Student: An exposed leucine sits on a helix of our target, surrounded by acidic residues and methionines. The target is a response regulator receiver protein from an unclassified Methylobacterium, and its partner is a 64-residue minibinder.

The target sequence is: MVMKRAPEASVILVVEDDDLVRMNAVEMLEDAGFAVVEARHADEAWDLLHRRSDIGVLFTDVDMPGSMCGVTLAERVCENWPDIRLVLTSGRHRFSAGEVPDHGLFVSKPYQASQVIDAIHRAE

The starting binder is: MSDGEVRQLKLDFRMRFVKRLLGIPSDSDVHFTPEEQDRLMSEGEARLFEKVFRRYLRFVRAQQ

The two are predicted to dock like this:
């Protein structure tokens, strides 16, 4: 049986302002075979989401400073693109399943590749 | 960039990488010697660091 959510059909958008954290996530996900695009902040991510039709996963840090935090970004993505899978991450914040938008999951920092990949697969 | 500048950039970036693995804030006073860093990273983590640093170095060079 062919699964409709095959990884090759989806690009992962990684949103993280810290260069080390962002590039670490990108390397981990590319090593696992995912296609990845990156954004340094929510406004850049928002522009990418409107310009691209191939983004299927949003992986965003919720602790980002600025006018739009990662939680707000995730809420807007859920409203505008309900098929995009949401994975949220934080170093200081713990979320219960009810605090994350529909079909989203939370991964605490620091994380390993397997945790993020598992979350991506579960965030349906 | 000179080889010395690259080495210093790598040392600074490696300290950040190790602190992140351990959940230590990047602005903390915590410091690890290179020998301590070697003991704190698994072989897989060390290989990942090399890939991450290579990407970071490409990014830094592209800004010049």
């Amino acid at each position: 049986m062919v699964m409709k959510r095959a990884p090759e059909a989806s690009v992962i958008l990684v949103v993280e302002d810290d260069d080390l954290v962002r590039m670490n996530a990108v390397e981990m996900l590319e090593d696992a075979g995912f296609a990845v695009v990156e954004a340094r902040h929510a406004d850049e991510a928002w522009d990418l989401l409107h310009r691209r039709s191939d983004i299927g996963v949003l992986f965003t840090d919720v602790d980002m400073p600025g006018s739009m935090c990662g939680v707000t970004l995730a809420e807007r993505v859920c409203e505008n693109w309900p098929d995009i899978r949401l994975v949220l991450t934080s170093g200081r914040h713990r979320f219960s399943a009810g605090e994350v938008p529909d079909h989203g999951l939370f991964v605490s920092k620091p994380y390993q590749a397997s945790q993020v990949i598992d979350a991506i697969h579960r965030a349906e | 960039m000179s080889d010395g500048e690259v080495r210093q950039l790598k040392l600074d970036f490696r300290m950040r990488f190790v602190k992140r693995l351990l959940g230590i804030p990047s602005d903390s006073d915590v410091h690890f010697t290179p020998e301590e860093q070697d003991r704190l990273m698994s072989e897989g983590e060390a290989r990942l660091f090399e890939k991450v640093f290579r990407r970071y170095l490409r990014f830094v060079r592209a800004q010049q």

How do they meet?

Tutor: That leucine is target Leu20, and Phe13, Arg16, Phe17 and Arg20 of the binder's first helix gather around it. The binder's third helix lies along the target from Asp19 to Asp31. All structures and effects here come from computation, with nothing measured experimentally. Each design is compared with the template, meaning the best design so far.

Student: What does L48F do in the binder's third helix?

Tutor: Leu48 rests against target Met28. The predicted effect is negative. The design has no reliable placement on the target, so we can only infer that a bulky, nonpolar ring suits this spot poorly.

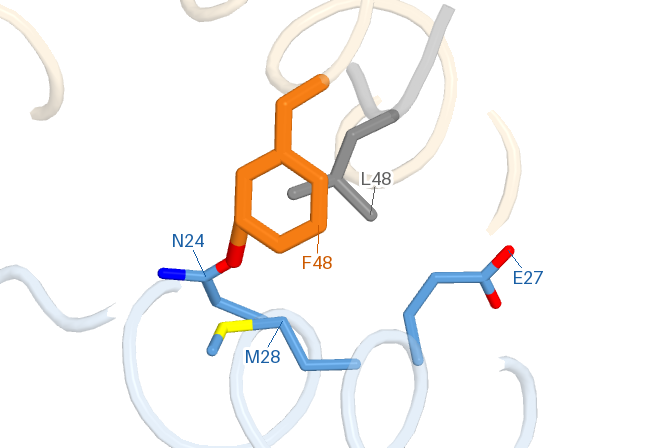
L48F is shown near target Asn24, Glu27 and Met28, with the old side chain gray, the new one orange and target residues blue. Here and below, any dashes link polar atoms that lie close in one sampled model; the discussion ignores those that don't recur across predictions.

Student: And R55N, further along that helix?

Tutor: Arg55 touches target Met23 and forms salt bridges with Glu27 and Glu30. The change is predicted to diminish binding. The pose is uncertain, but short, neutral asparagine presumably cannot replace those charge pairs.

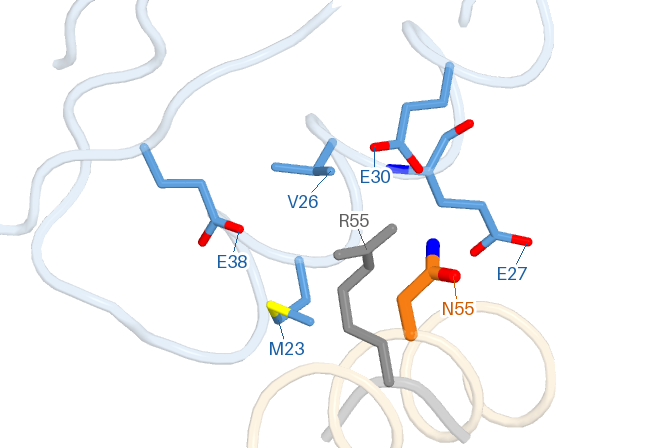
R55N is shown with target Met23, Glu27 and Glu30.

Student: What about F17T/R55L?

Tutor: Binder Phe17 leans on target Leu20, while Arg55 meets Met23 and the glutamates. Here the predicted effect is negative, and no dependable pose emerges. Threonine offers less nonpolar surface and leucine has no charge, so either could be responsible.

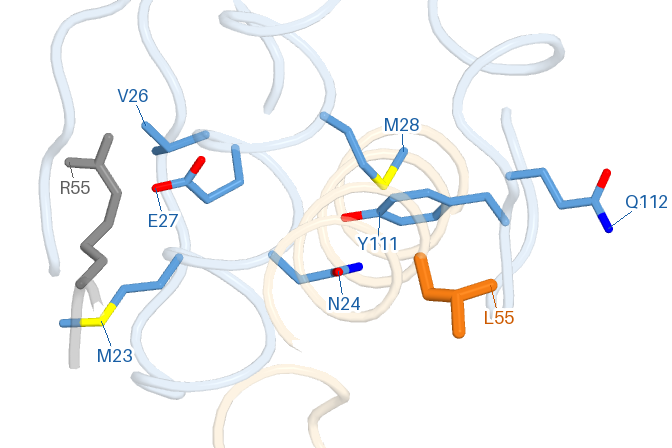
R55L is laid onto the template's pose near target Met23, Val26 and Glu27.

Student: How does K51N/R55Y fare?

Tutor: Binder Lys51 lies against target Glu27 and pairs with Asp31, next to the Arg55 salt bridges. Together the changes are predicted to diminish binding. New contacts are unresolved, though removing positive charges opposite an acidic stretch is a plausible cause.

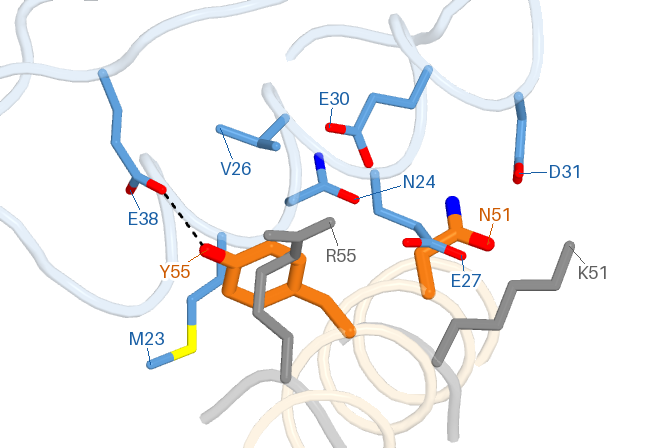
K51N/R55Y is shown with target Met23, Glu27, Glu30 and Asp31.

Student: What happens with L48H/Y56K?

Tutor: Leu48 contacts target Met28, and binder Tyr56 covers target Asp19 and Met23. The predicted effect is negative, with no trustworthy pose. Lysine may be a poor substitute for the ring, but this design cannot separate the two changes.

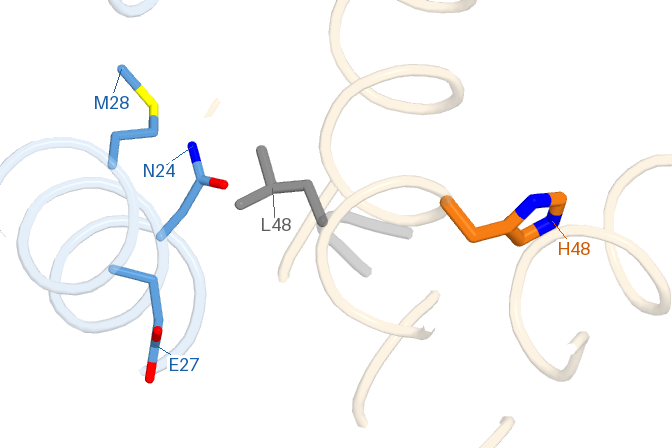
L48H is overlaid on the template's pose beside target Asn24, Glu27 and Met28.

Student: And L48Q?

Tutor: This again replaces the leucine against target Met28. It is predicted to boost binding greatly, and the design becomes the template. Gln48 makes a hydrogen bond to target Asn24, while binder Arg20 loses touch with Val21. An amide can both donate and accept hydrogen bonds, so it probably satisfies Asn24 as leucine and phenylalanine cannot.

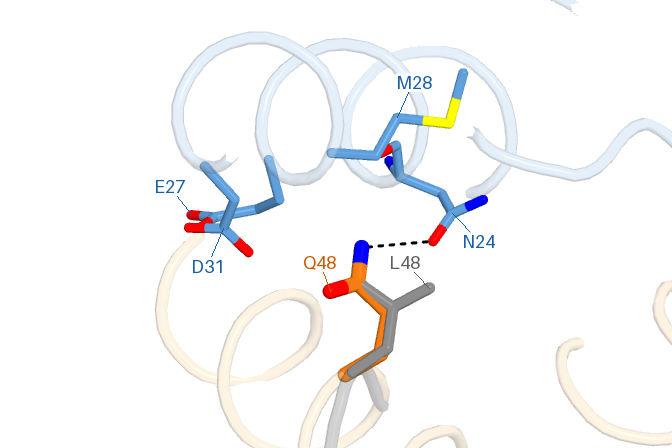
L48Q is shown among target Asn24, Glu27, Met28 and Asp31.

Student: With Gln48 carried forward, what does F13W/Y56N do?

Tutor: Binder Phe13 sits on target Leu20, and Tyr56 on Asp19 and Met23. The predicted effect is strongly negative, and the binder's placement becomes uncertain. Tryptophan might crowd Leu20, asparagine might leave Met23 uncovered, or both.

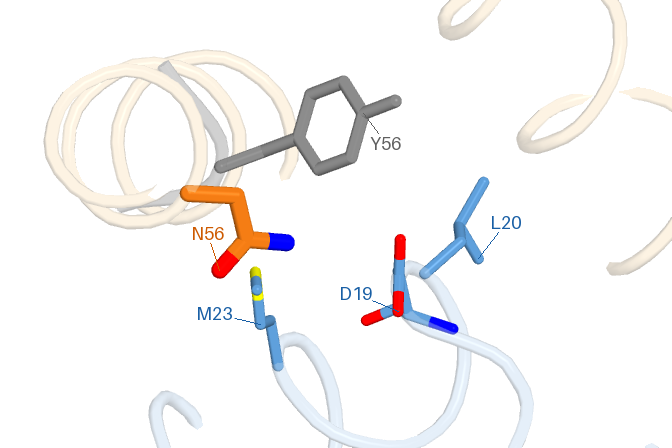
Y56N is laid onto the template's pose near target Asp19, Leu20 and Met23.

Student: What about E45D?

Tutor: Glu45, in the binder's third helix, has no lasting contact with the target. Shortening it is predicted to diminish binding sharply. There is no reliable pose, and the contacts don't explain the result. Aspartate's weaker tendency to form helices is one possibility.

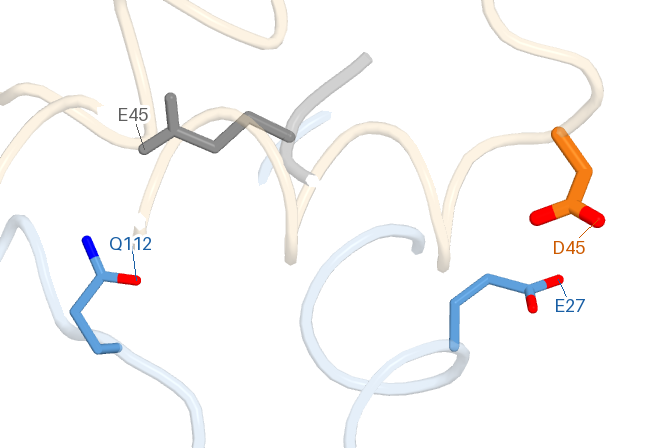
E45D is overlaid on the template's pose, with target Glu27 and Gln112 drawn.

Student: And Y56S?

Tutor: Only the tyrosine over target Asp19 and Met23 changes. The predicted effect is negative and large. No pose is dependable, but serine is probably too small to cover the methionine as a flat ring does.

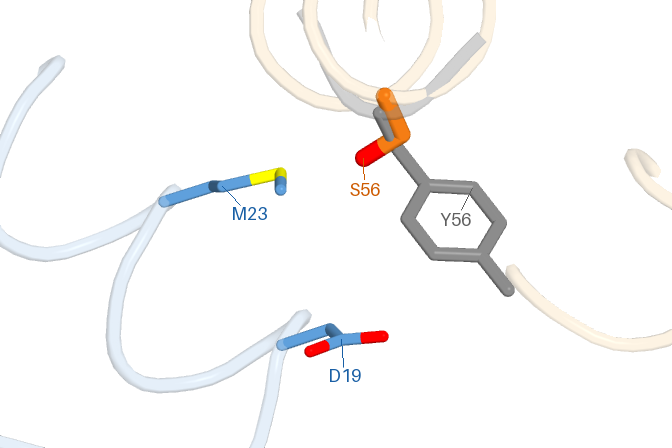
Y56S is placed on the template's pose beside target Asp19 and Met23.

Student: How about R55A?

Tutor: In this template, Arg55 lies along target Met23 and Glu27 and pairs with Glu27 and Glu30. Alanine is predicted to diminish binding greatly, leaving the pose unsettled. Arginine seems to do two jobs, with its long stem supplying nonpolar contact and its tip supplying charge.

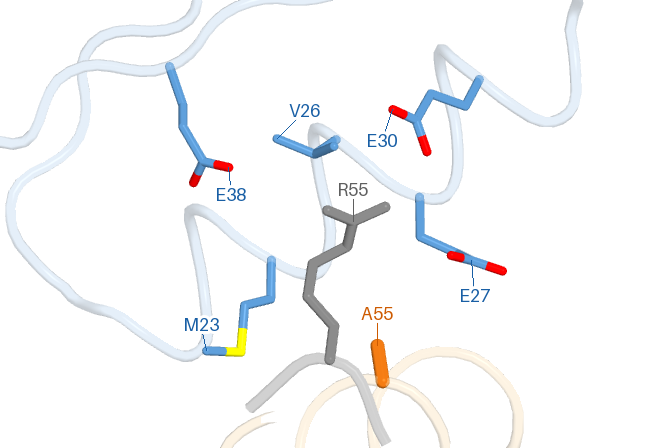
R55A is shown with target Met23, Glu27 and Glu30.

Student: What does R16A do in the first helix?

Tutor: Binder Arg16 forms a salt bridge with target Asp18 and presses against Leu20. The predicted effect is negative. Ala16 only grazes Leu20, so the loss of both charge and reach is the likely cost.

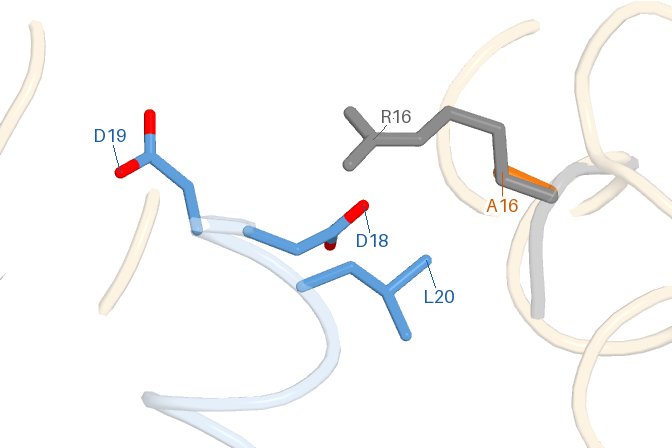
R16A is shown beside target Asp18, Asp19 and Leu20.

Student: And M15Q/R20W?

Tutor: Binder Met15 makes no consistent target contact, and binder Arg20 touches target Leu20. The predicted effect is strongly positive, making this the new template. Trp20 keeps the Leu20 contact and extends to target Val21 and the loop residues Lys109, Pro110 and Tyr111, while Gln15 stays out of the interface. The broad indole ring, spanning helix and loop, is the likelier cause, though neither change appears alone.

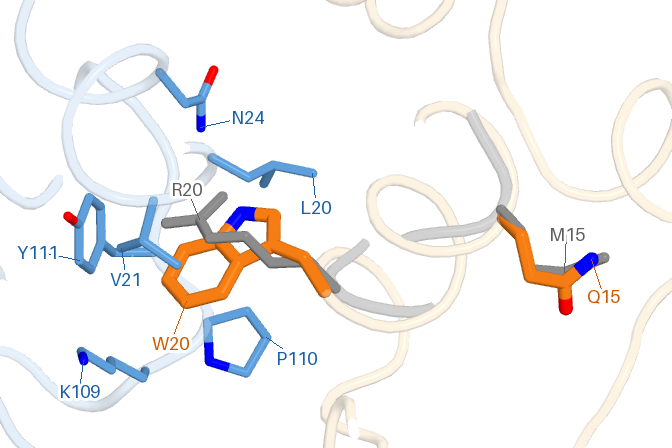
M15Q/R20W is shown with target Leu20, Val21, Lys109, Pro110 and Tyr111.

Student: Keeping Gln15, Trp20 and Gln48, what comes of R16V/L21W?

Tutor: Arg16 now pairs with target Asp18 and Asp19 as well as touching Leu20, and binder Leu21 just brushes target Pro110. These changes are predicted to diminish binding severely. Val16 still touches Leu20 and Trp21 reaches target Gln112, but the salt bridges vanish and binder Tyr56 parts from Asp19. Lost charge would fit the R16A result, although the added bulk may contribute.

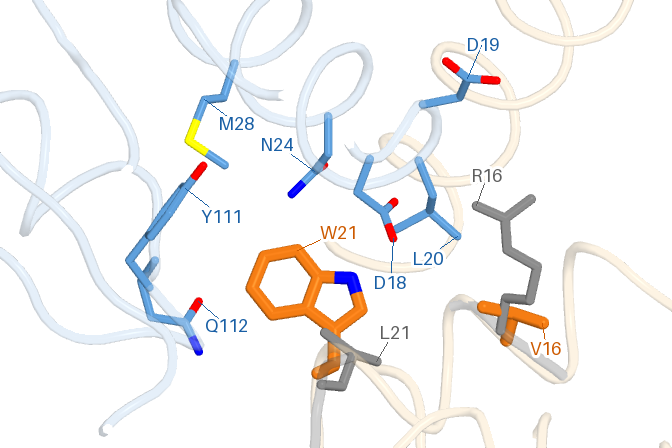
R16V/L21W is shown with target Asp18, Asp19, Leu20 and Gln112.

Student: What about R47E/Q48H?

Tutor: Binder Arg47 has no regular partner on the target, and Gln48 hydrogen-bonds to Asn24. The predicted effect is about neutral, so the template stays. Glu47 finds no partner either. His48 retains the hydrogen bond and touches target Glu27 and Met28, while binder Phe17 loses Leu20. Histidine can apparently fill glutamine's polar role, which suggests that lysine is the main trouble in L48H/Y56K.

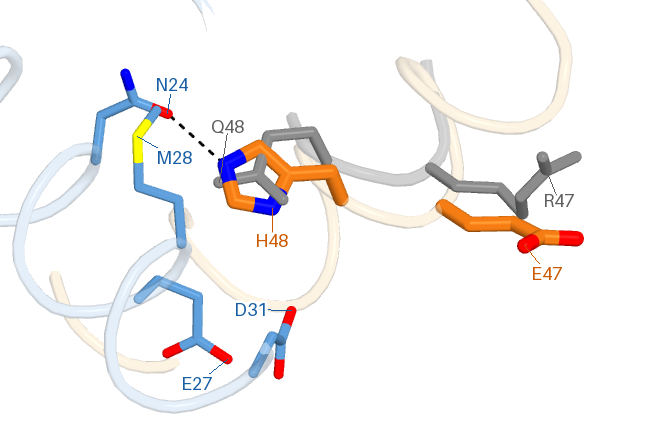
R47E/Q48H is shown with target Asn24, Glu27, Met28 and Asp31.

Student: How does K10R/S26D turn out?

Tutor: Neither Lys10, in the binder's first helix, nor Ser26, in a binder loop, steadily contacts the target. Predicted binding is essentially unchanged, and the template is kept. Arg10 remains outside the interface, and Asp26 comes near target Asp18. Any repulsion between those like charges seems small or offset.

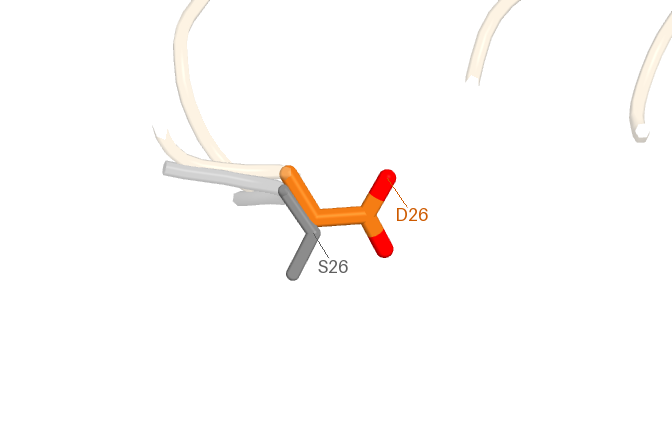
S26D is shown with no target residue near enough to draw.

Student: And Y56F?

Tutor: This removes the hydroxyl from the ring against target Asp19 and Met23. The predicted effect is roughly neutral, and the template keeps tyrosine. Phe56 touches the same residues. Set beside Y56S, that suggests the ring matters and the hydroxyl is dispensable.

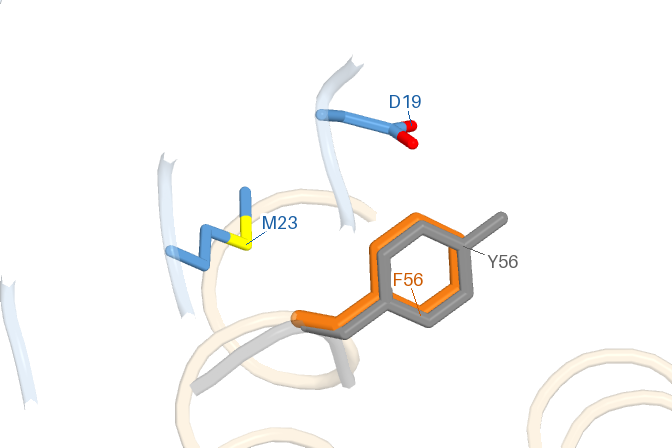
Y56F is shown against target Asp19 and Met23.

Student: Which design is best overall?

Tutor: The one carrying M15Q/R20W/L48Q, which has a confidently modelled interface and is predicted to bind far better than the starting binder.

Its sequence is: MSDGEVRQLKLDFRQRFVKWLLGIPSDSDVHFTPEEQDRLMSEGEARQFEKVFRRYLRFVRAQQ

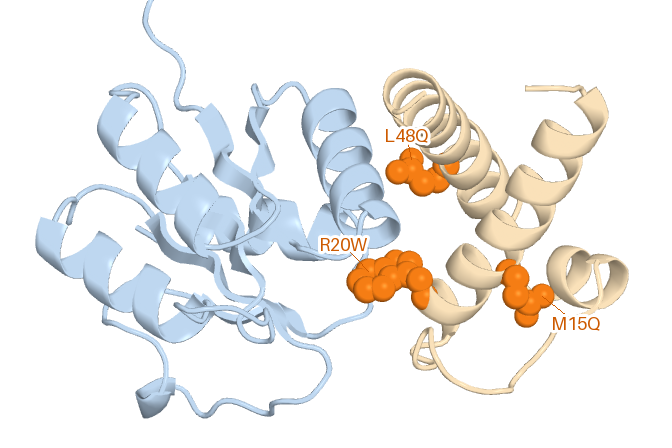
The whole final complex has the target in pale blue and the binder in pale orange, with side chains that differ from the start as orange spheres.

Student: So what does this target want from a binder?

Tutor: The predictions favor nonpolar cover for target Leu20 and Met23, bordered by positive charge. On the binder's first helix, Phe13, Phe17 and Trp20 surround Leu20, and the tryptophan also reaches the target loop around Pro110. On the third helix, Val52, Phe59 and an aromatic ring at position 56, tyrosine or phenylalanine, cover Met23. Binder position 48 does best with a hydrogen-bonding partner for target Asn24, such as glutamine or probably histidine.

Long, positive side chains match the target's acids: Arg16 meets Asp18 and Asp19, Arg55 meets Glu27 and Glu30, and Lys51 meets Asp31. The predictions argue against giving up either arginine, shrinking the ring at 56, or putting phenylalanine at 48. They also disfavor aspartate at binder position 45, even though the glutamate there makes no lasting contact with the target.